User: How does this 86-residue minibinder sit on its target, a CopG family transcriptional regulator from Gammaproteobacteria?

Target: MVAGFGALFSVVAQANQPVEVTMHKDPFCGCCTEYAHYLEENGYKVTLIDHYNMLPVKQKLGTHKAASCHTLEIENYVVEGHVPVAAIERMLKEQPDIKGIALPGMPINSPGMGPEQKGSLRVLKLDHSSNPSGLYMHL

Starting design: QTLSEKLKGSEEFKKAVLYEYMMIMMMKEMGLLTLEIVEFLAKELGKLFGIKVTRKNAKKIYKLAKEDEEFSEEDFRQLMLEMADN

Backbone model:
């Protein structure tokens, strides 16, 4: 009996699609627009949703305890504030068991605000109870 | 009619002021408010409505936001309106 093994590879050719991001922002947030441009320059497809009151959005998404001017949804994660793409890409690659990541406030040396300065940004984890739960990445 | 008088009746200006005030106060509550951030936010608001915001103006806003427990959205709005007529 000839034991042939056919490794039937079901190669699903998936087109390289940009990673989709939903950004929740106030319509008057200029730095949010600059950050959306930064994300697009780094290969993300950004959909903007305007809200005149961001607090209920942040409470629903669990980012209010580390708040910034905008809140992202990306895959099953939230991203709060002007987080450098290196941290987002690490999170998407590693798939940690967290709610998301945050950079509270609007640090001047963050993307969409001003020139980045290495070592100046402390990106935090957000746990599933929406609490900041330590350092995710120091950039 | 002065720029200040036009803006006083503007619902769009009122909404933008509310946003900027809430950002300033959120940053204060988190201990992250700086003069540079206040200057950035006030200048962005000014650009939207034709108000020239100077560093001296930003310092006044920053001091009030940081030190005056009663600093309100209305106070912030009045400061911006005062700048509109310069």
């Amino acid at each position: 009996m000839v034991a042939g093994f056919g490794a039937l590879f079901s190669v699903v050719a998936q087109a390289n699609q940009p990673v989709e991001v939903t950004m929740h922002k106030d319509p008057f947030c200029g730095c949010c627009t600059e950050y959306a441009h930064y994300l697009e320059e780094n290969g993300y497809k950004v959909t903007l949703i305007d809200h005149y009151n961001m607090l209920p959005v942040k409470q629903k998404l669990g980012t209010h305890k580390a708040a910034s001017c905008h809140t992202l949804e990306i895959e099953n994660y939230v991203v709060e504030g002007h987080v450098p793409v290196a941290a987002i890409e690490r999170m998407l690659k590693e798939q940690p068991d967290i709610k998301g990541i945050a950079l509270p406030g609007m640090p001047i040396n963050s993307p969409g605000m001003g020139p980045e300065q290495k070592g100046s940004l402390r990106v935090l984890k957000l746990d599933h109870s929406s609490n900041p739960s330590g350092l995710y990445m120091h950039l | 009619q002065t720029l200040s008088e036009k803006l006083k009746g503007s619902e769009e200006f009122k909404k933008a002021v509310l946003y900027e005030y809430m950002m300033i106060m959120m940053m204060k509550e988190m201990g992250l408010l700086t003069l540079e951030i206040v200057e950035f936010l006030a200048k962005e608001l000014g650009k939207l409505f034709g108000i020239k915001v100077t560093r001296k103006n930003a310092k006044k806003i920053y001091k009030l936001a940081k030190e005056d427990e009663e600093f309100s959205e209305e106070d912030f709005r009045q400061l911006m309106l005062e700048m509109a007529d310069n």

Advisor: It uses its second and third helices. The binder's Lys15, Ala16, Tyr19 and Leu48 gather around Phe28, in a target loop. Its Met23, Met27, Ile37 and Leu41 surround the target's Met106, in another loop, while its Phe40 lies against the target's Cys31 and Met113. All structures and outcomes here are computed, not measured.

User: In the first trial, does Tyr19His/Leu48Phe gain or lose affinity?

Advisor: It loses a great deal of predicted affinity. In the parent, meaning the best design so far, Tyr19 rests on the target's Asp26, Phe28 and Cys29, and Leu48 also meets that phenylalanine. The variant cannot be placed reliably, and this trial alone cannot separate the two edits.

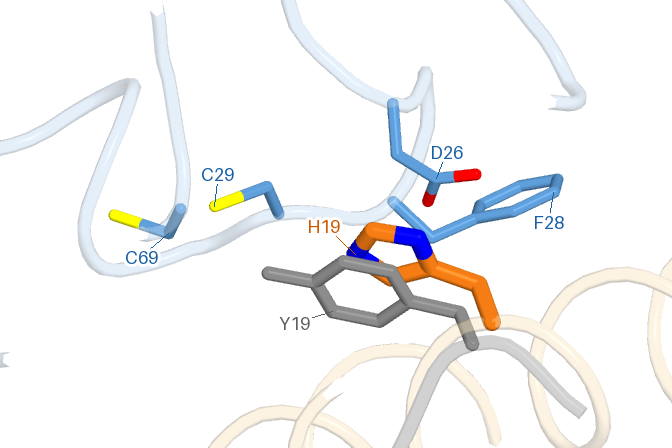
Tyr19His, with the old side chain gray, the new one orange, and target residues Asp26, Phe28, Cys29 and Cys69 blue. In every panel, a dashed line is a polar contact in that particular model; some don't hold up in repeat predictions, and the text doesn't count them.

User: Is Leu48Phe alone a poorer binder than the parent?

Advisor: Yes, it is predicted to be far poorer. Leucine reaches the target's Phe28 from helix 3, whereas phenylalanine leaves the binding mode uncertain. The larger, rigid ring may crowd that spot, which could also account for the previous loss.

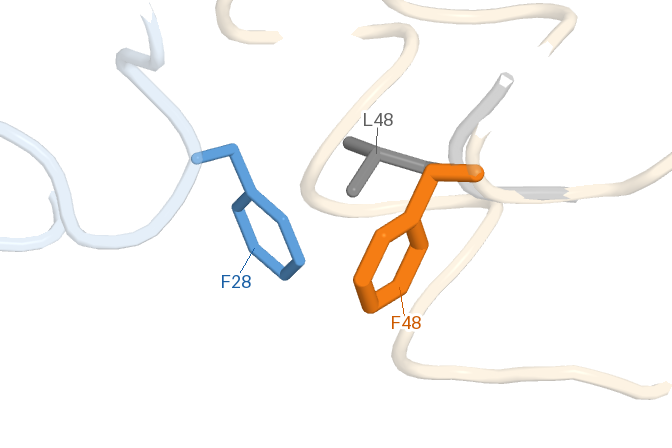
Leu48Phe, laid onto the parent's pose, beside the target's Phe28.

User: What would you expect from Glu12Gln/Tyr19Trp?

Advisor: Expect much weaker binding, so the starting design stays the parent. Glu12, on helix 2, only grazes the target's Phe28, while Tyr19 sits squarely against that loop. No dependable complex emerges with both changed. Tryptophan may be too bulky, but neither edit is tried alone.

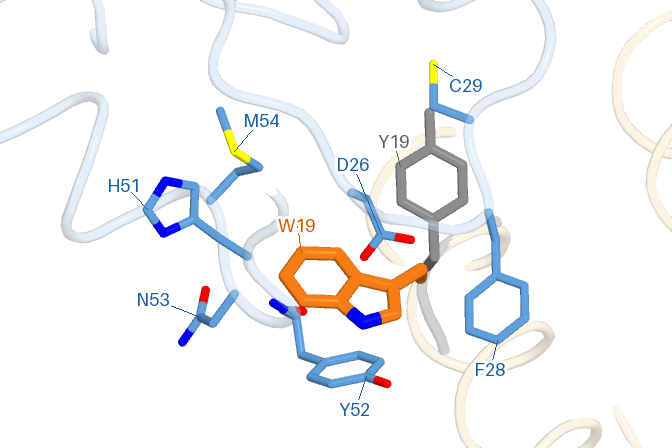
Tyr19Trp, overlaid on the parent's pose, with target residues including Asp26, Phe28, Cys29 and Tyr52.

User: Tell me whether Met22Arg gains or loses affinity.

Advisor: It gains predicted affinity and becomes the parent. Methionine, on helix 2, hardly reaches the target's Asn53. Arginine packs against that residue and donates a hydrogen bond to the backbone of the target's Tyr52. A long side chain with a polar tip seems to suit this loop.

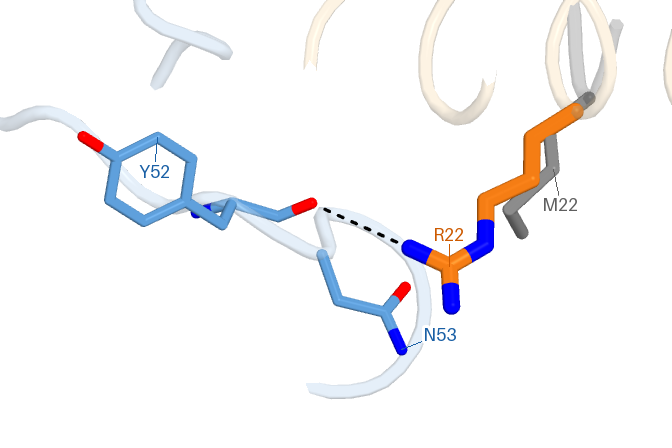
Met22Arg beside the target's Tyr52 and Asn53.

User: Is Glu12Ser/Arg22Glu a poorer binder than this new parent?

Advisor: Yes, far poorer in the prediction. The parent has Glu12 against the target's Phe28 and Arg22 bonded to the target's backbone; the variant has no trustworthy placement. Glutamate cannot donate that hydrogen bond, a plausible cause, though shortening residue 12 may contribute.

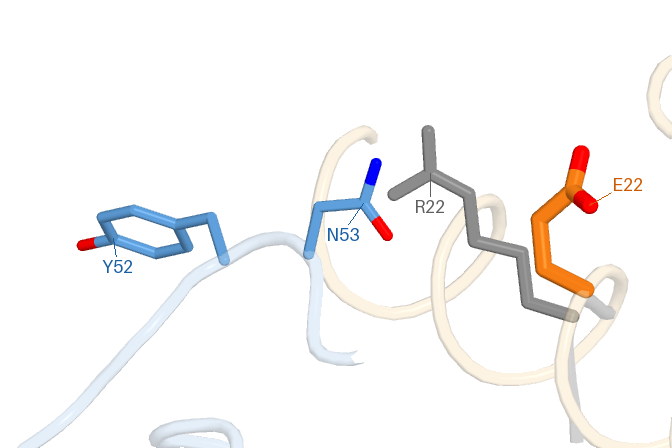
Arg22Glu, laid onto the parent's pose, near the target's Tyr52 and Asn53.

User: What should I expect if Phe40Gln/Leu48Ile is applied?

Advisor: Much weaker binding, likely. In the parent, Phe40 covers the target's Cys31 and Met113, and Leu48 touches its Phe28. With both helix 3 edits, no clear pose is found. Glutamine gives up a hydrophobic ring and isoleucine branches closer to the backbone, so either could spoil the packing.

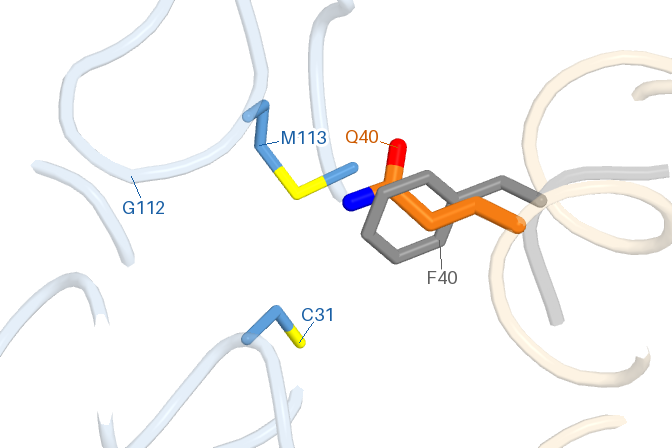
Phe40Gln with the target's Cys31, Gly112 and Met113.

User: Does affinity rise or fall with Glu12Arg/Tyr19His?

Advisor: Predicted affinity rises, and both edits carry forward. Arg12 lies on the target's Phe28 as glutamate does, and His19 keeps tyrosine's target partners, Asp26, Phe28 and Cys29. The contacts therefore don't explain the gain, and this trial credits neither edit alone. It does show that histidine can be accommodated when Leu48 is kept.

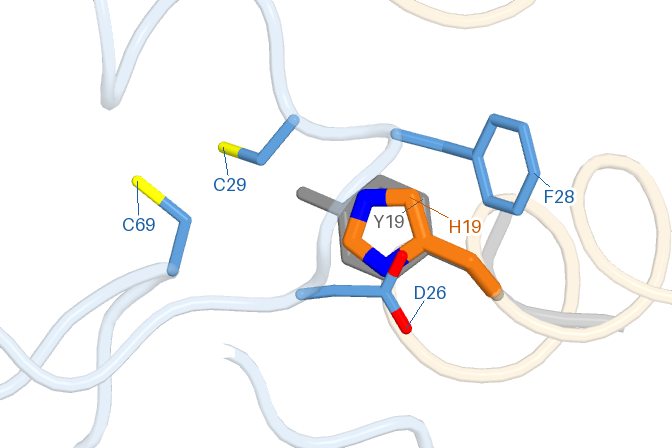
Tyr19His among the target's Asp26, Phe28, Cys29 and Cys69.

User: Does Arg22Gln make a poorer binder than the parent?

Advisor: Yes, its modelled binding is far poorer. Arginine's hydrogen bond to the target's Tyr52 and packing on Asn53 give way to no consistent contact. Glutamine can donate hydrogen bonds too, so arginine's reach or positive charge probably matters.

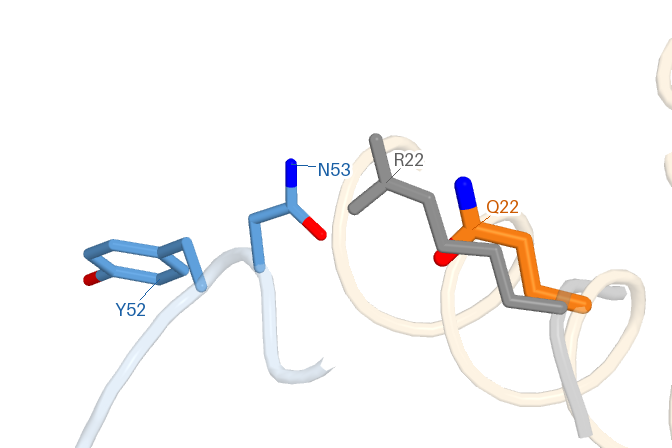
Arg22Gln with the target's Tyr52 and Asn53.

User: What would you expect of His19Lys?

Advisor: Expect much weaker binding. Histidine fits against the target's Asp26, Phe28 and Cys29, but with lysine the binder finds no convincing position. A flexible, charged chain may be a poor substitute for a flat ring, even with an aspartate nearby.

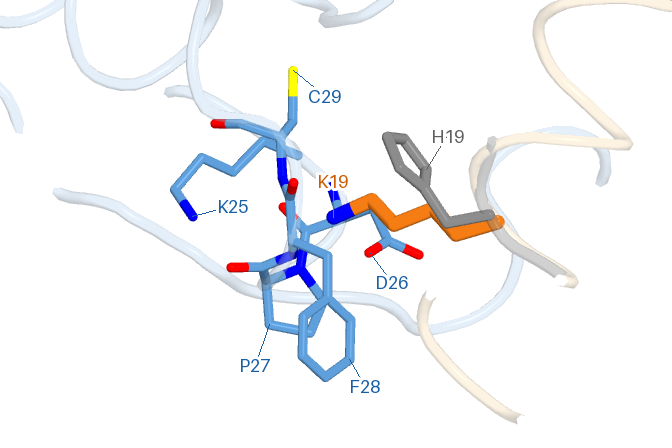
His19Lys, superimposed on the parent's pose, beside target residues Lys25 through Cys29.

User: Tell me whether Glu44Asp gains or loses affinity.

Advisor: Neither; predicted affinity is about the same, and the parent keeps Glu44. From helix 3, glutamate contacts the target's Gly30 and hydrogen-bonds to the backbone of its Cys31. The shorter aspartate only brushes the target's Phe28 and Gly30, suggesting that this bond adds little.

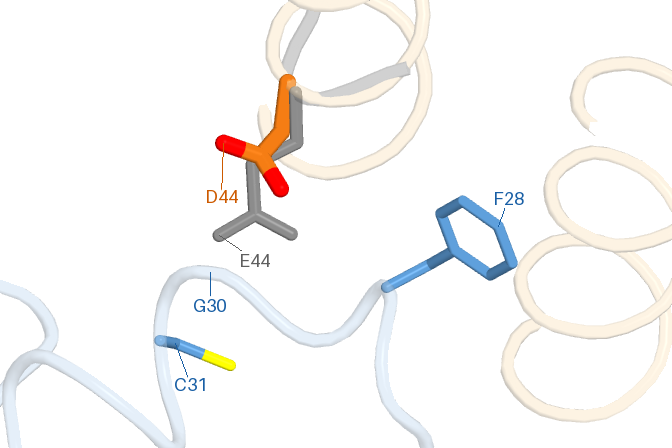
Glu44Asp near the target's Phe28, Gly30 and Cys31.

User: Is the Arg12Trp variant a poorer binder?

Advisor: Yes, it is computed to be far poorer. Arginine leans on the target's Phe28, while tryptophan yields no reliable arrangement. Two aromatic rings might seem natural partners, but the broad indole may not fit where a flexible side chain does.

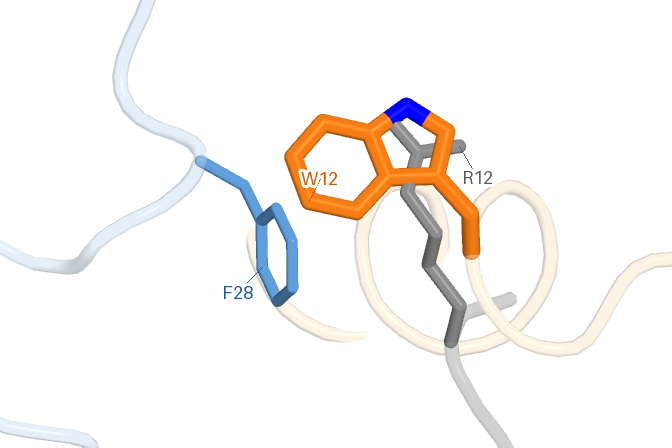
Arg12Trp beside the target's Phe28.

User: What would you expect if Glu20His were applied?

Advisor: Stronger binding, probably, and this becomes the parent. Glutamate, on helix 2, scarcely meets the target's Phe28, whereas histidine packs against it, plausibly because a ring suits that nonpolar surface better than a carboxylate. Elsewhere, the binder's Met30 replaces its Leu32 against the target's Pro104, and its Glu44 gains a hydrogen bond to the backbone of the target's Gly30.

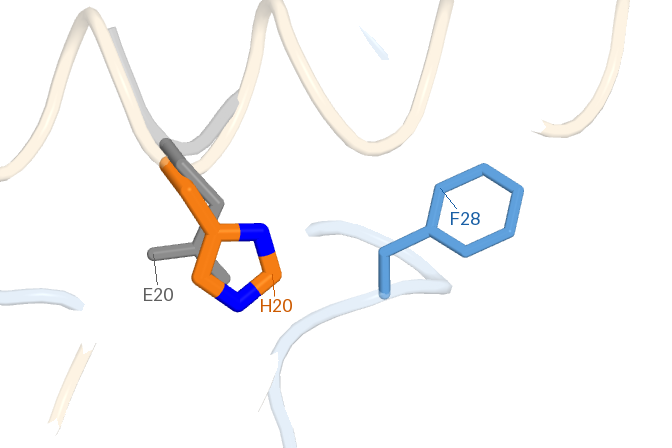
Glu20His next to the target's Phe28.

User: Does Ile37Tyr gain or lose affinity?

Advisor: It loses predicted affinity. Isoleucine, on helix 3, contacts the target's Met106 and Ile108. Tyrosine keeps Met106 but trades Ile108 for Pro107, and the binder's Leu32 returns to the target's Pro104. A compact aliphatic side chain seems to fit this hydrophobic patch better.

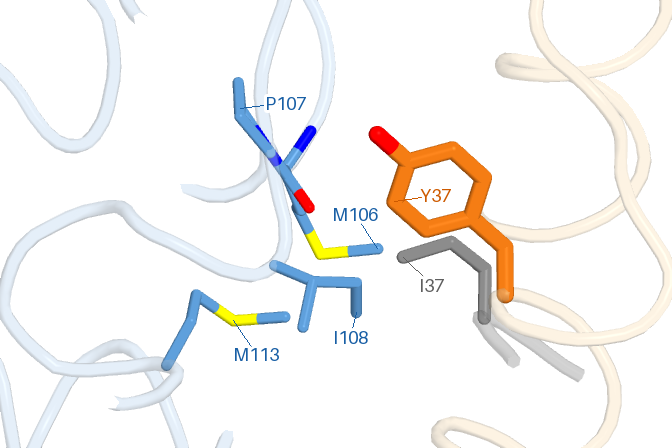
Ile37Tyr with the target's Met106, Pro107, Ile108 and Met113.

User: Is His19Glu a poorer binder than the parent?

Advisor: Yes, the predicted loss is large. Histidine's packing on the target's Asp26, Phe28 and Cys29 gives way to an unresolved pose. Glutamate removes the ring and would put a negative charge near that aspartate, and either could hurt.

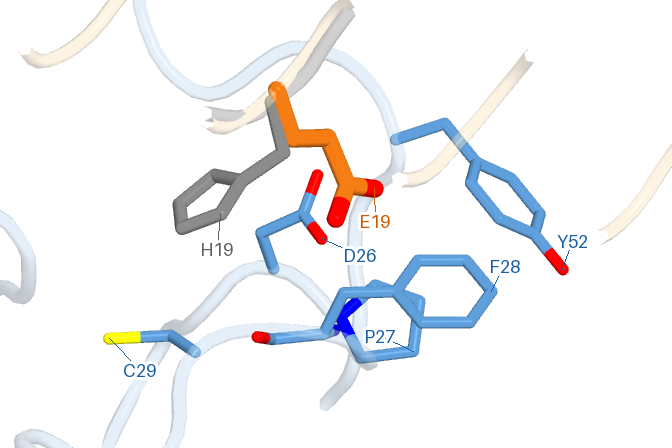
His19Glu, laid onto the parent's pose, with target residues including Asp26, Phe28 and Cys29.

User: What should I expect from His19Tyr?

Advisor: Expect roughly unchanged binding, so His19 stays. Both rings touch the target's Asp26, Phe28 and Cys29. Their equivalence hints that Glu12Arg drives the earlier paired gain, though the parent now also carries His20, so that remains an inference.

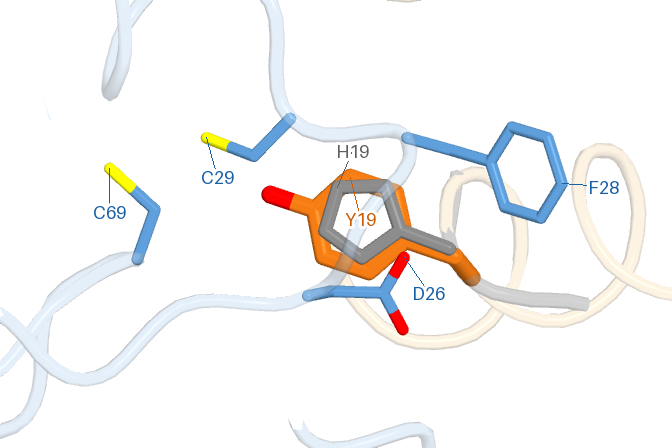
His19Tyr among the target's Asp26, Phe28, Cys29 and Cys69.

User: Tell me whether Glu36Val gains or loses affinity.

Advisor: Neither; computed affinity is essentially unchanged, and Glu36 is kept. Glutamate, on helix 3, just skims the target's Ile108, while valine packs against it. That added hydrophobic contact may be too peripheral to matter.

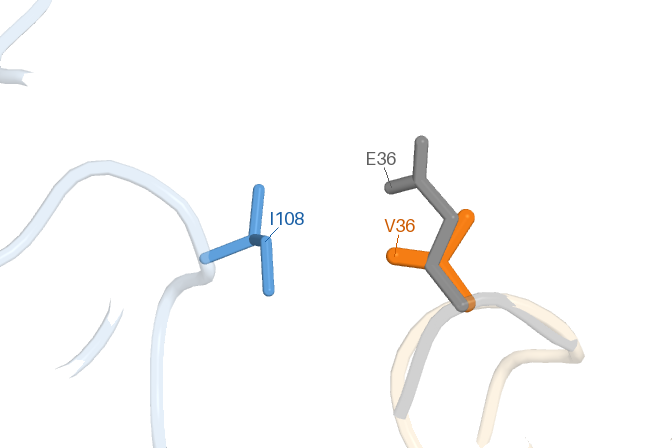
Glu36Val beside the target's Ile108.

User: Which design is best overall?

Advisor: The one carrying Glu12Arg/Tyr19His/Glu20His/Met22Arg. It is predicted to bind far better than the start, and its interface is modelled with confidence.

Final design: QTLSEKLKGSERFKKAVLHHYRMIMMMKEMGLLTLEIVEFLAKELGKLFGIKVTRKNAKKIYKLAKEDEEFSEEDFRQLMLEMADN

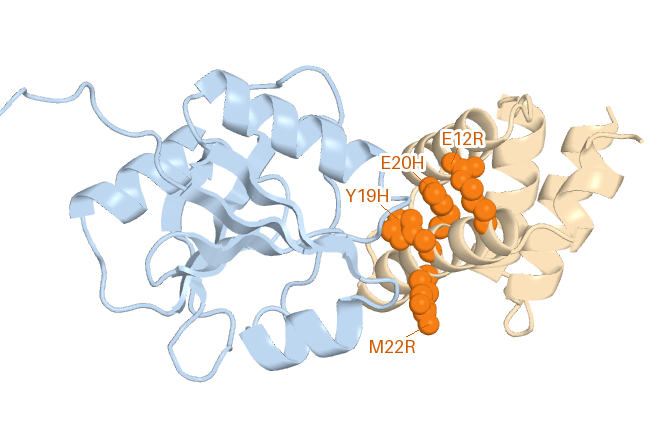
The whole final complex, with the target pale blue, the binder pale orange, and side chains that differ from the start as orange spheres.

User: What does this target want from a binder?

Advisor: The predictions favor close packing around the target's Phe28, supplied by the binder's Arg12, Lys15, Ala16, His19, His20 and Leu48. They prefer a single ring, histidine or tyrosine, at position 19, and histidine over glutamate at 20. At 22 they favor arginine, which reaches the backbone of the target's Tyr52.

Around the target's Met106, the best model keeps the binder's hydrophobic Met23, Met27, Ile37 and Leu41, with Phe40 nearby, though only Ile37 among these is varied alone. Binder positions 36 and 44 tolerate the edits tried.

The predictions argue against lysine or glutamate at 19, glutamine at 22, and added bulk in the form of tryptophan at 12, tyrosine at 37 or phenylalanine at 48. Tryptophan at 19, glutamate at 22, glutamine at 40 and isoleucine at 48 also look unfavorable, but that evidence comes only from paired edits.